# Nanobody mutations at an interface with ribonuclease P protein

Target, the ribonuclease P protein component from Pelomicrobium (possibly one domain of it): MTLTVRPHSLPKAARLRQPGEFRAVFESRRSFAGRYFQVFARRNGLGMARLGLVVSRKVAPRAVDRNYAKRIAREVFRQRRASLGAEDIVVRLKRAIPRAEGIAAQQELAALMERIAPCRAS

Starting nanobody (VHH): EVQLQASGGGLVQPGGSLRLSCAASGIIIDYYLMSWYRQAPGKQREVVATILVDDTPVYQDSVEGRFTISRDMAKNTVYLQMNSLKPEDTAVYFCNAWDYLSLGLDYWGQGTQVTVSS

A model of the two together, with the target as the first chain:
Amino acid sequence: MTLTVRPHSLPKAARLRQPGEFRAVFESRRSFAGRYFQVFARRNGLGMARLGLVVSRKVAPRAVDRNYAKRIAREVFRQRRASLGAEDIVVRLKRAIPRAEGIAAQQELAALMERIAPCRAS
Amino acid sequence: EVQLQASGGGLVQPGGSLRLSCAASGIIIDYYLMSWYRQAPGKQREVVATILVDDTPVYQDSVEGRFTISRDMAKNTVYLQMNSLKPEDTAVYFCNAWDYLSLGLDYWGQGTQVTVSS
């Protein structure tokens, strides 16, 4: 049970920060993909969800497009964090998101994250 | 053929600095998760630093603030600047490239020895 987190902020503890953490999430082989995003997930044992982002310059050469994708990913994660459980989650951008497609990309990512069900204690 | 050629190791006193280089051929490092690992005698190999594809560095706690990972895309080379070296940093250092999209095989460079002693 978290104490209190205001919906519009994402604390640093909710971010992946160690090199092994990114690799461990990728190596779980648990992922779901859509048109714009791929989501990887790994159970973490920390009692809360954490987010890592992979938004390459190859996929989105302009910084404004990378920042836009990152903003979408953080917003969707922030809204869904409590329901995700104790999951380390990496969101990878598969292609740049046109502004006209922003709502569709948000809905896609929300649906991908919904497929990450919290793991009950074994 | 993929080759990762690590260099720049050596013997230094505590508090000293070294810069490791990893020149890659046969891959474009943009597409890979590039990391430095180290292995001390009798220990398991551990990751010390990774540079993400957007140039965001990520560090093991024990080296953060002392080590800096970077890359030069024009030279297809990854670097590890190691400052304020301590005896516990003594290890063989390895460059690694991993295709995080295919979850395929790692590519490993030959190690370069770093020894920190008075």

The target site combines a helical face (Phe22, Arg23, Phe26, Glu27), nearby strand residues (Val54, Arg92), a loop around Pro19, and a basic region comprising loop residues Arg57 and Lys58 and helical residues Arg66 and Lys70.

All structures and outcomes here are computational predictions, with no laboratory measurement behind them. Numbering is sequential along each chain and follows no antibody scheme. Mutations are always in the nanobody, and each design is made from and compared with the best design so far.

## Design 1: Tyr31Arg and Asp106Phe

Tyr31 in CDR1 rests against target Lys58, while Asp106 in CDR3 forms a salt bridge with target Arg23. The variant underperforms the starting design by a wide margin in silico and has no reliable pose. Placing a positive charge near lysine and removing an arginine's acidic partner could both contribute.

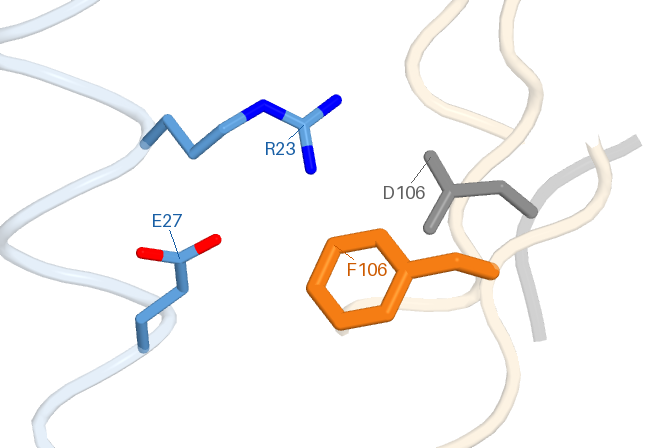
Asp106Phe near target Arg23 and Glu27, with the old side chain gray, the new one orange and target residues blue. In every panel, a dashed line is a polar contact in that particular model; the text counts only contacts that most of the models share.

## Design 2: Trp98Gly and Leu103Pro

In CDR3, Trp98 lies against target Arg23, Phe26 and Glu27, and Leu103 against target Phe26 and Arg29. In silico, this design underperforms severely, and its placement is uncertain. Glycine removes a broad aromatic surface and proline restricts the backbone, probably disrupting the packing around Phe26.

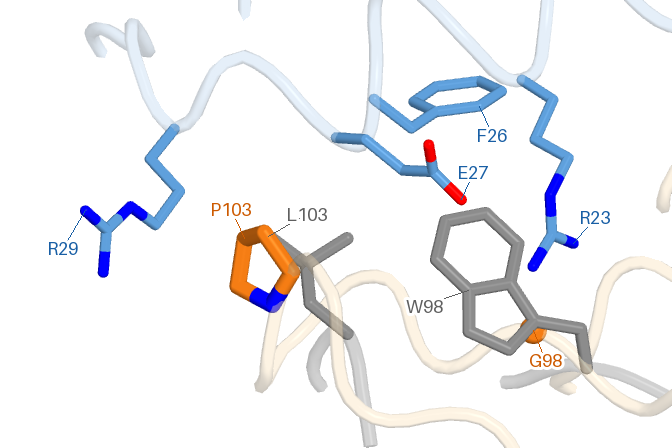
Trp98Gly and Leu103Pro with target Arg23, Phe26, Glu27 and Arg29.

## Design 3: Tyr59His and Leu103Tyr

Tyr59 in CDR2 only grazes target Arg17, Gln18 and Pro19, while Leu103 contacts target Phe26 and Arg29. The result is roughly a tie in silico, and the starting design is retained. His59 stays peripheral, and Tyr103 keeps the Arg29 contact without Phe26, suggesting some latitude at both positions.

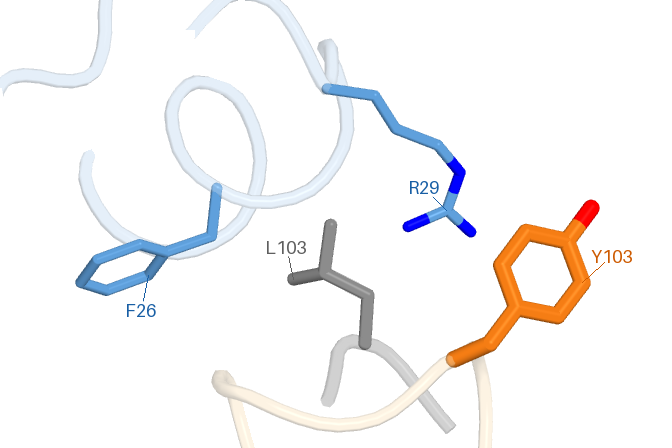
Leu103Tyr beside target Phe26 and Arg29.

## Design 4: Asp54Gln and Tyr100Ile

Asp54 in CDR2 pairs with target Lys70, and Tyr100 in CDR3 touches target Phe26, Val54 and Arg92. The variant greatly underperforms in silico, with no dependable pose. Glutamine lacks the charge for a salt bridge and isoleucine lacks tyrosine's flat ring, so either loss may matter.

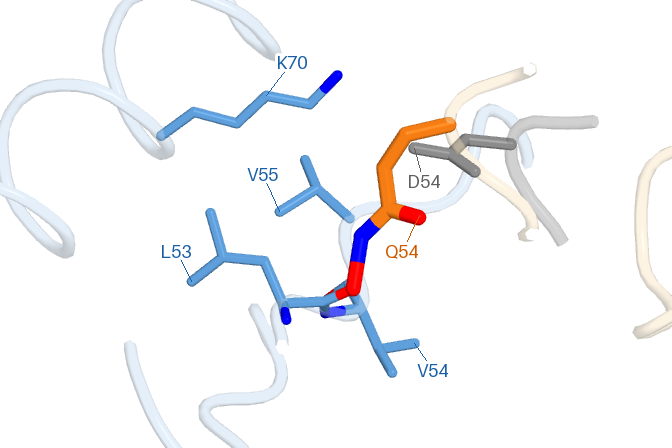
Asp54Gln with target Leu53, Val54, Val55 and Lys70.

## Design 5: Tyr100Pro and Leu101Glu

These CDR3 neighbors both contact target Arg92, and Tyr100 also reaches target Phe26 and Val54. Their replacement underperforms in silico, and the model cannot place the nanobody with confidence. Exchanging an aromatic ring and a leucine for proline and a charge plausibly weakens the predicted packing.

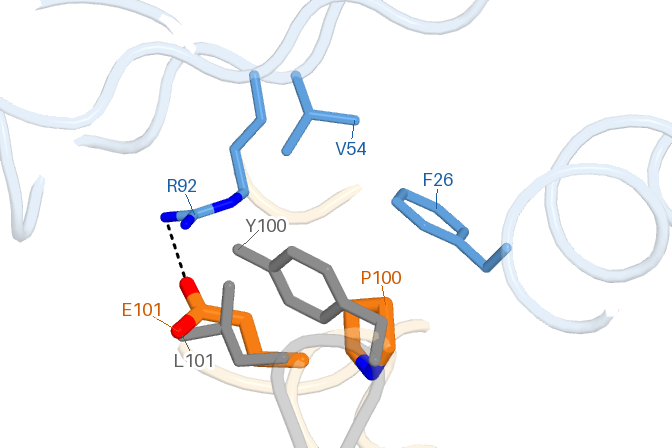
Tyr100Pro and Leu101Glu near target Phe26, Val54 and Arg92.

## Design 6: Ile28Asp and Val53Asp

Ile28 in CDR1 has no stable target contact, and Val53 in CDR2 sits against target Ser56. This design outperforms the start in silico, so both mutations are carried forward. Asp28 forms a salt bridge with target Lys58, Asp53 touches target Val54 and Ser56, and the nanobody's Asp30 now meets Lys58 too. Added negative charge probably suits this basic region, although the mutations' separate contributions are unknown.

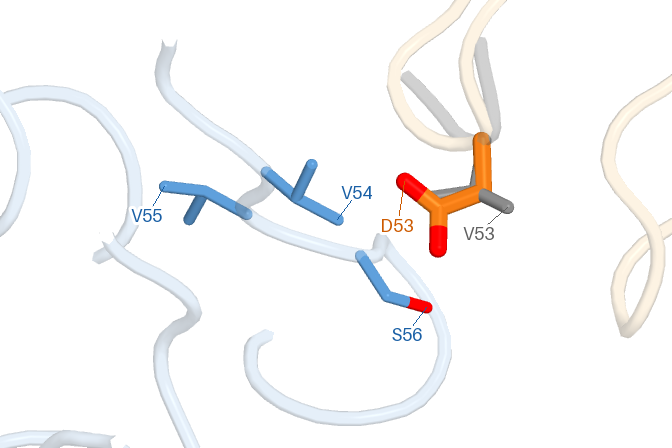
Val53Asp beside target Val54, Val55 and Ser56.

## Design 7: Asp28Glu and Tyr100His

Asp28 pairs with target Lys58, and Tyr100 now rests on target Phe26. Against design 6, the variant underperforms in silico. Glu28 keeps the salt bridge and His100 keeps the ring contact, so the contacts do not explain the decline.

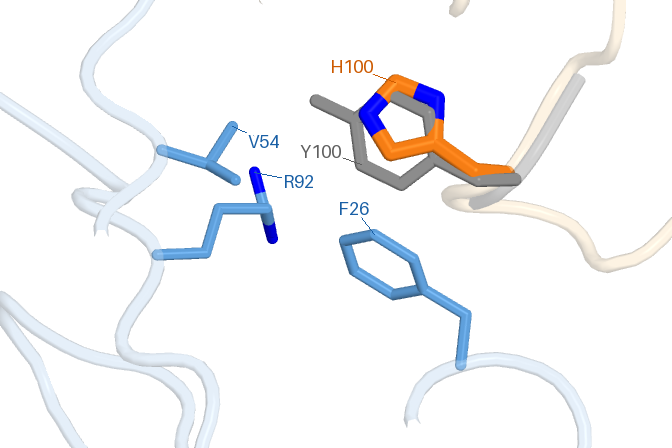
Tyr100His with target Phe26, Val54 and Arg92.

## Design 8: Tyr59Phe and Leu101Glu

Tyr59 skirts the target's Pro19 loop, while Leu101 leans on target Arg92. The pair underperforms design 6 heavily in silico. Phe59 remains marginal and Glu101 gains a salt bridge with Arg92, but the Asp28 bridge to target Lys58 and the Leu103 contact with target Phe26 disappear. The new ion pair may come at the expense of fit elsewhere.

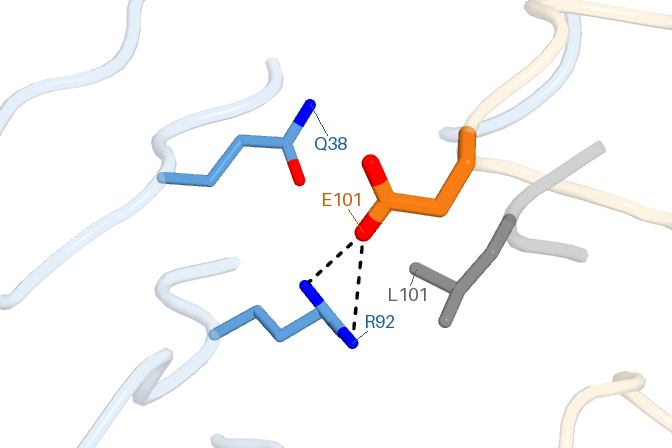
Leu101Glu near target Gln38 and Arg92.

## Design 9: Val58Ile and Tyr59Phe

Val58 in CDR2 contacts target Gln18, Pro19 and Phe22, with Tyr59 at the edge of that patch. In silico, the variant outperforms design 6 and becomes the best design so far, keeping both mutations. Contact partners are unchanged, though the larger isoleucine may fill this partly nonpolar patch better. Because Tyr59Phe is accommodated here, Leu101Glu is the likelier liability in design 8.

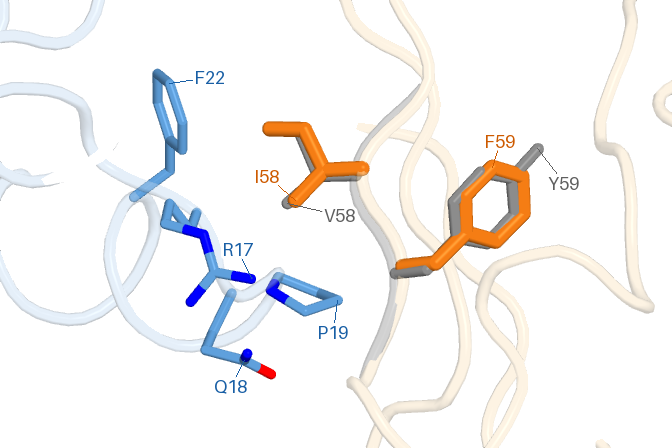
Val58Ile and Tyr59Phe with target Arg17, Gln18, Pro19 and Phe22.

## Design 10: Asp30Glu and Tyr100Pro

Asp30 in CDR1 touches target Lys58, and Tyr100 lies against target Phe26 and Val54. This combination markedly underperforms design 9 in silico and yields no trustworthy pose. As in design 5, proline removes the ring and may distort CDR3, although Glu30 could share responsibility.

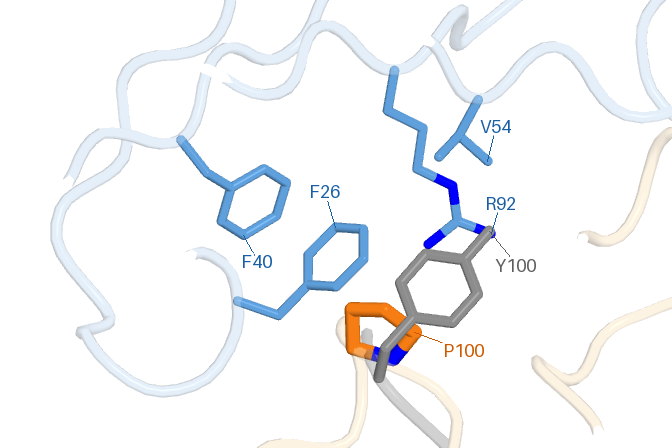
Tyr100Pro among target Phe26, Phe40, Val54 and Arg92.

## Design 11: Asp30Arg and Asp53Ile

Asp30 and Asp53 contact target Lys58 and Ser56, respectively. Replacing them gives a design that underperforms by far in silico, with its pose unresolved. Removing both acids and adding arginine probably makes the nanobody less complementary to this basic loop.

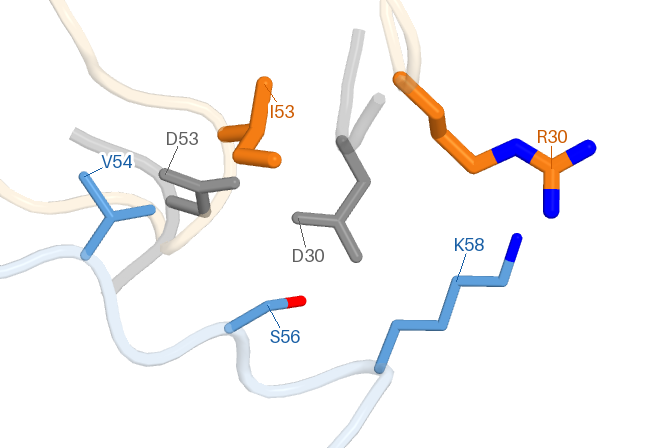
Asp53Ile and Asp30Arg near target Val54, Ser56 and Lys58.

## Design 12: Tyr31Arg and Asp106Trp

Tyr31 lies alongside target Lys58, and Asp106 pairs with target Arg23. In silico, the variant underperforms design 9 drastically and has no reliable placement. As in design 1, repulsion near Lys58 and a lost salt bridge are both plausible causes.

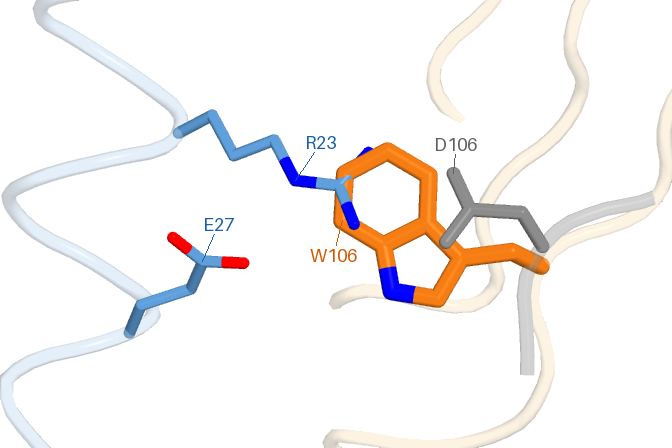
Asp106Trp near target Arg23 and Glu27, with the variant laid onto the earlier design's pose.

## Design 13: Asp30Ser and Tyr100Phe

Asp30 meets target Lys58, while Tyr100 meets target Phe26 and Val54. The design underperforms substantially in silico. Ser30 and Phe100 keep those partners, leaving the result unexplained by contacts. Tyrosine's hydroxyl may matter, but its removal is not tested alone.

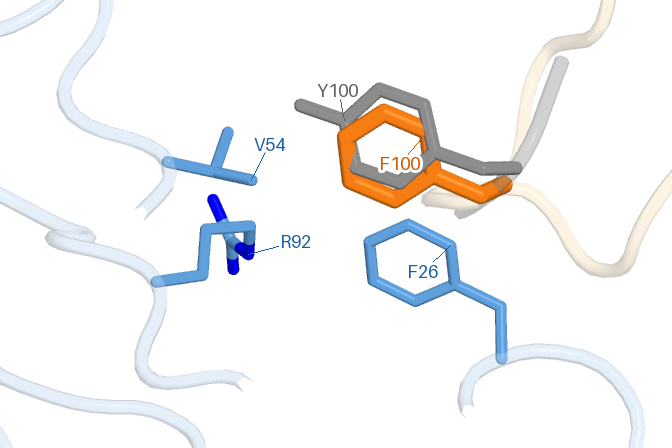
Tyr100Phe with target Phe26, Val54 and Arg92.

## Design 14: Asp30Ser and Asn96Arg

Asp30 contacts target Lys58, and Asn96 in CDR3 just brushes target Arg23. This variant sharply underperforms design 9 in silico, without a settled pose. Arg96 may repel Arg23, though Ser30, shared with design 13, is also suspect.

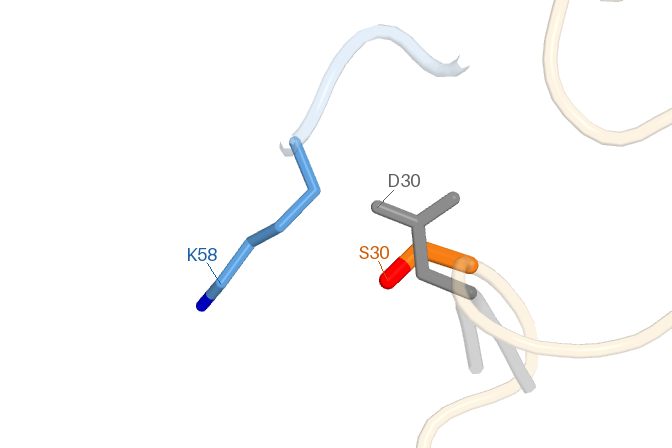
Asp30Ser beside target Lys58.

## Design 15: Asp30Thr and Asp53Val

Asp30 touches target Lys58, and Asp53, which here reverts to its starting valine, touches target Ser56. Relative to design 9, the pair underperforms in silico. Both contacts persist, so the cost may lie in reduced negative charge overall near the basic loop.

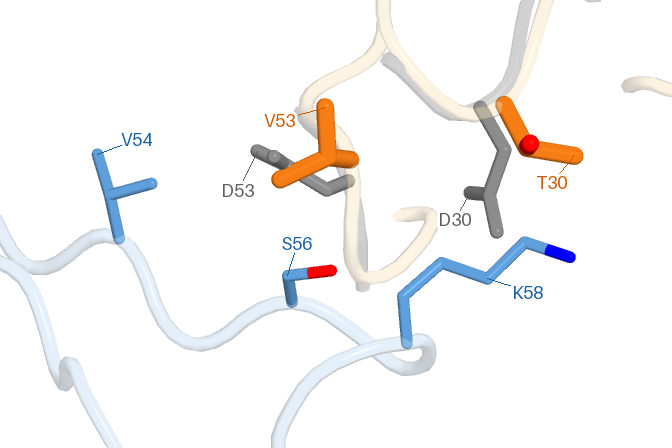
Asp53Val and Asp30Thr with target Val54, Ser56 and Lys58.

## Design 16: Asp30Tyr and Thr56Asn

Asp30 sits against target Lys58, while Thr56 in CDR2 makes only glancing contact with target Lys70. The variant outperforms design 9 in silico, and both mutations are carried forward. Tyr30 lies against Lys58, where a ring can cover lysine's aliphatic chain, so an acid is apparently not essential at this position. Asn56 has no stable target contact.

Elsewhere, the nanobody's Leu52 gains target Phe26 and Val54, and Asp53 trades target Ser56 for a hydrogen bond to the backbone of target Val55. Salt bridges from Asp54 to target Lys70 and from Asp61 to target Arg17 are lost. The gain may reflect this resettling and cannot be assigned to either mutation alone.

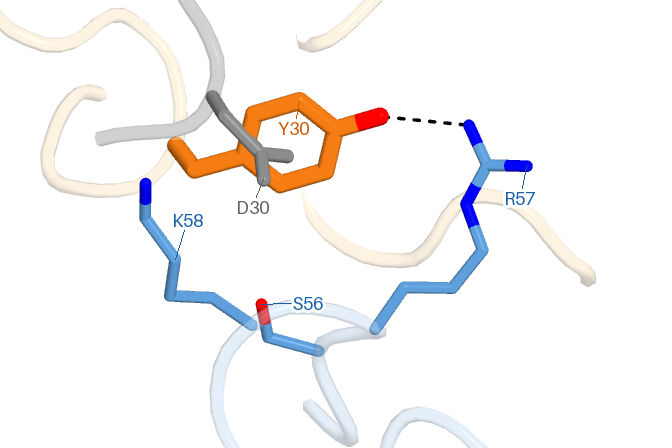
Asp30Tyr near target Ser56, Arg57 and Lys58.

## Design 17: Tyr31Phe and Asp53Glu

Tyr31 rests on target Lys58, and Asp53 engages the target's Val55 backbone and Lys70. In silico, this design underperforms design 16 by a large margin. Phe31 scarcely reaches Lys58, while Glu53 instead contacts target Val54 and Ser56 and pairs with target Arg92. The nanobody's Asp54 moves from target Arg57 to Val54, Val55 and Ser56, and salt bridges from Asp28 to target Lys58 and Asp55 to target Arg66 vanish. These seemingly conservative mutations appear to shift the interface.

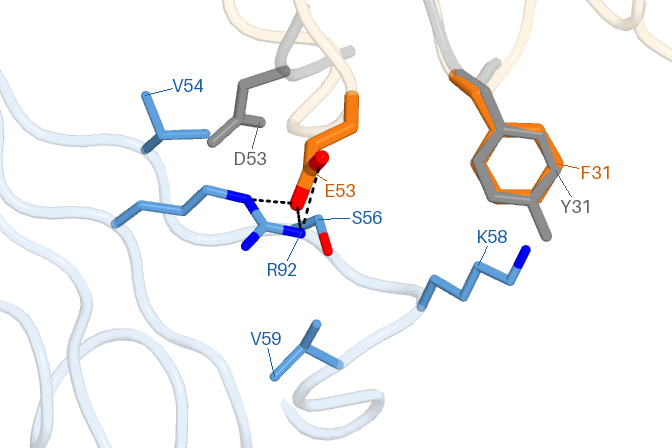
Asp53Glu and Tyr31Phe with target Val54, Ser56, Lys58 and Arg92, with the old binder laid onto the new pose.

## Final design and target preferences

Design 16 is the best overall, far outperforming the start in silico with a confidently predicted interface. It carries Ile28Asp, Asp30Tyr, Val53Asp, Thr56Asn, Val58Ile and Tyr59Phe.

Final nanobody: EVQLQASGGGLVQPGGSLRLSCAASGIDIYYYLMSWYRQAPGKQREVVATILDDDNPIFQDSVEGRFTISRDMAKNTVYLQMNSLKPEDTAVYFCNAWDYLSLGLDYWGQGTQVTVSS

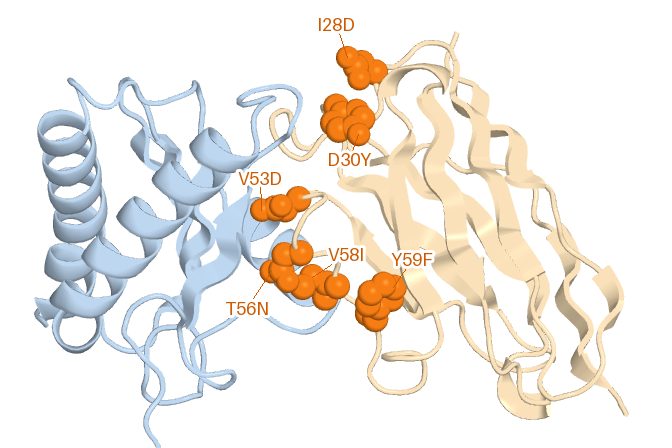
The final complex, with the target pale blue, the nanobody pale orange and side chains that differ from the start as orange spheres.

The predictions favor aspartates facing the target's basic residues: nanobody Asp28 at Lys58, Asp53 at Lys70 and the Val55 backbone, Asp54 at Arg57, Asp55 at Arg66 and Lys70, and Asp106 at Arg23. They also favor tyrosines at nanobody positions 30 and 31 against target Lys58.

Aromatic and aliphatic packing carries much of the remaining modelled interface. Nanobody Leu52, Trp98, Tyr100 and Leu103 surround target Phe26, Ile58 covers target Pro19 and Phe22, and Leu101 meets target Arg92. Positions 59 and 103 show some tolerance for other side chains.

The predictions disfavor arginine near target Lys58 or Arg23, glycine or proline at the CDR3 packing positions, and replacement of Tyr100. Acid is not favored everywhere, since variants with glutamate at 53 or 101 underperform even when it pairs with target Arg92. Because every design changes two residues together, these preferences for individual positions remain inferences.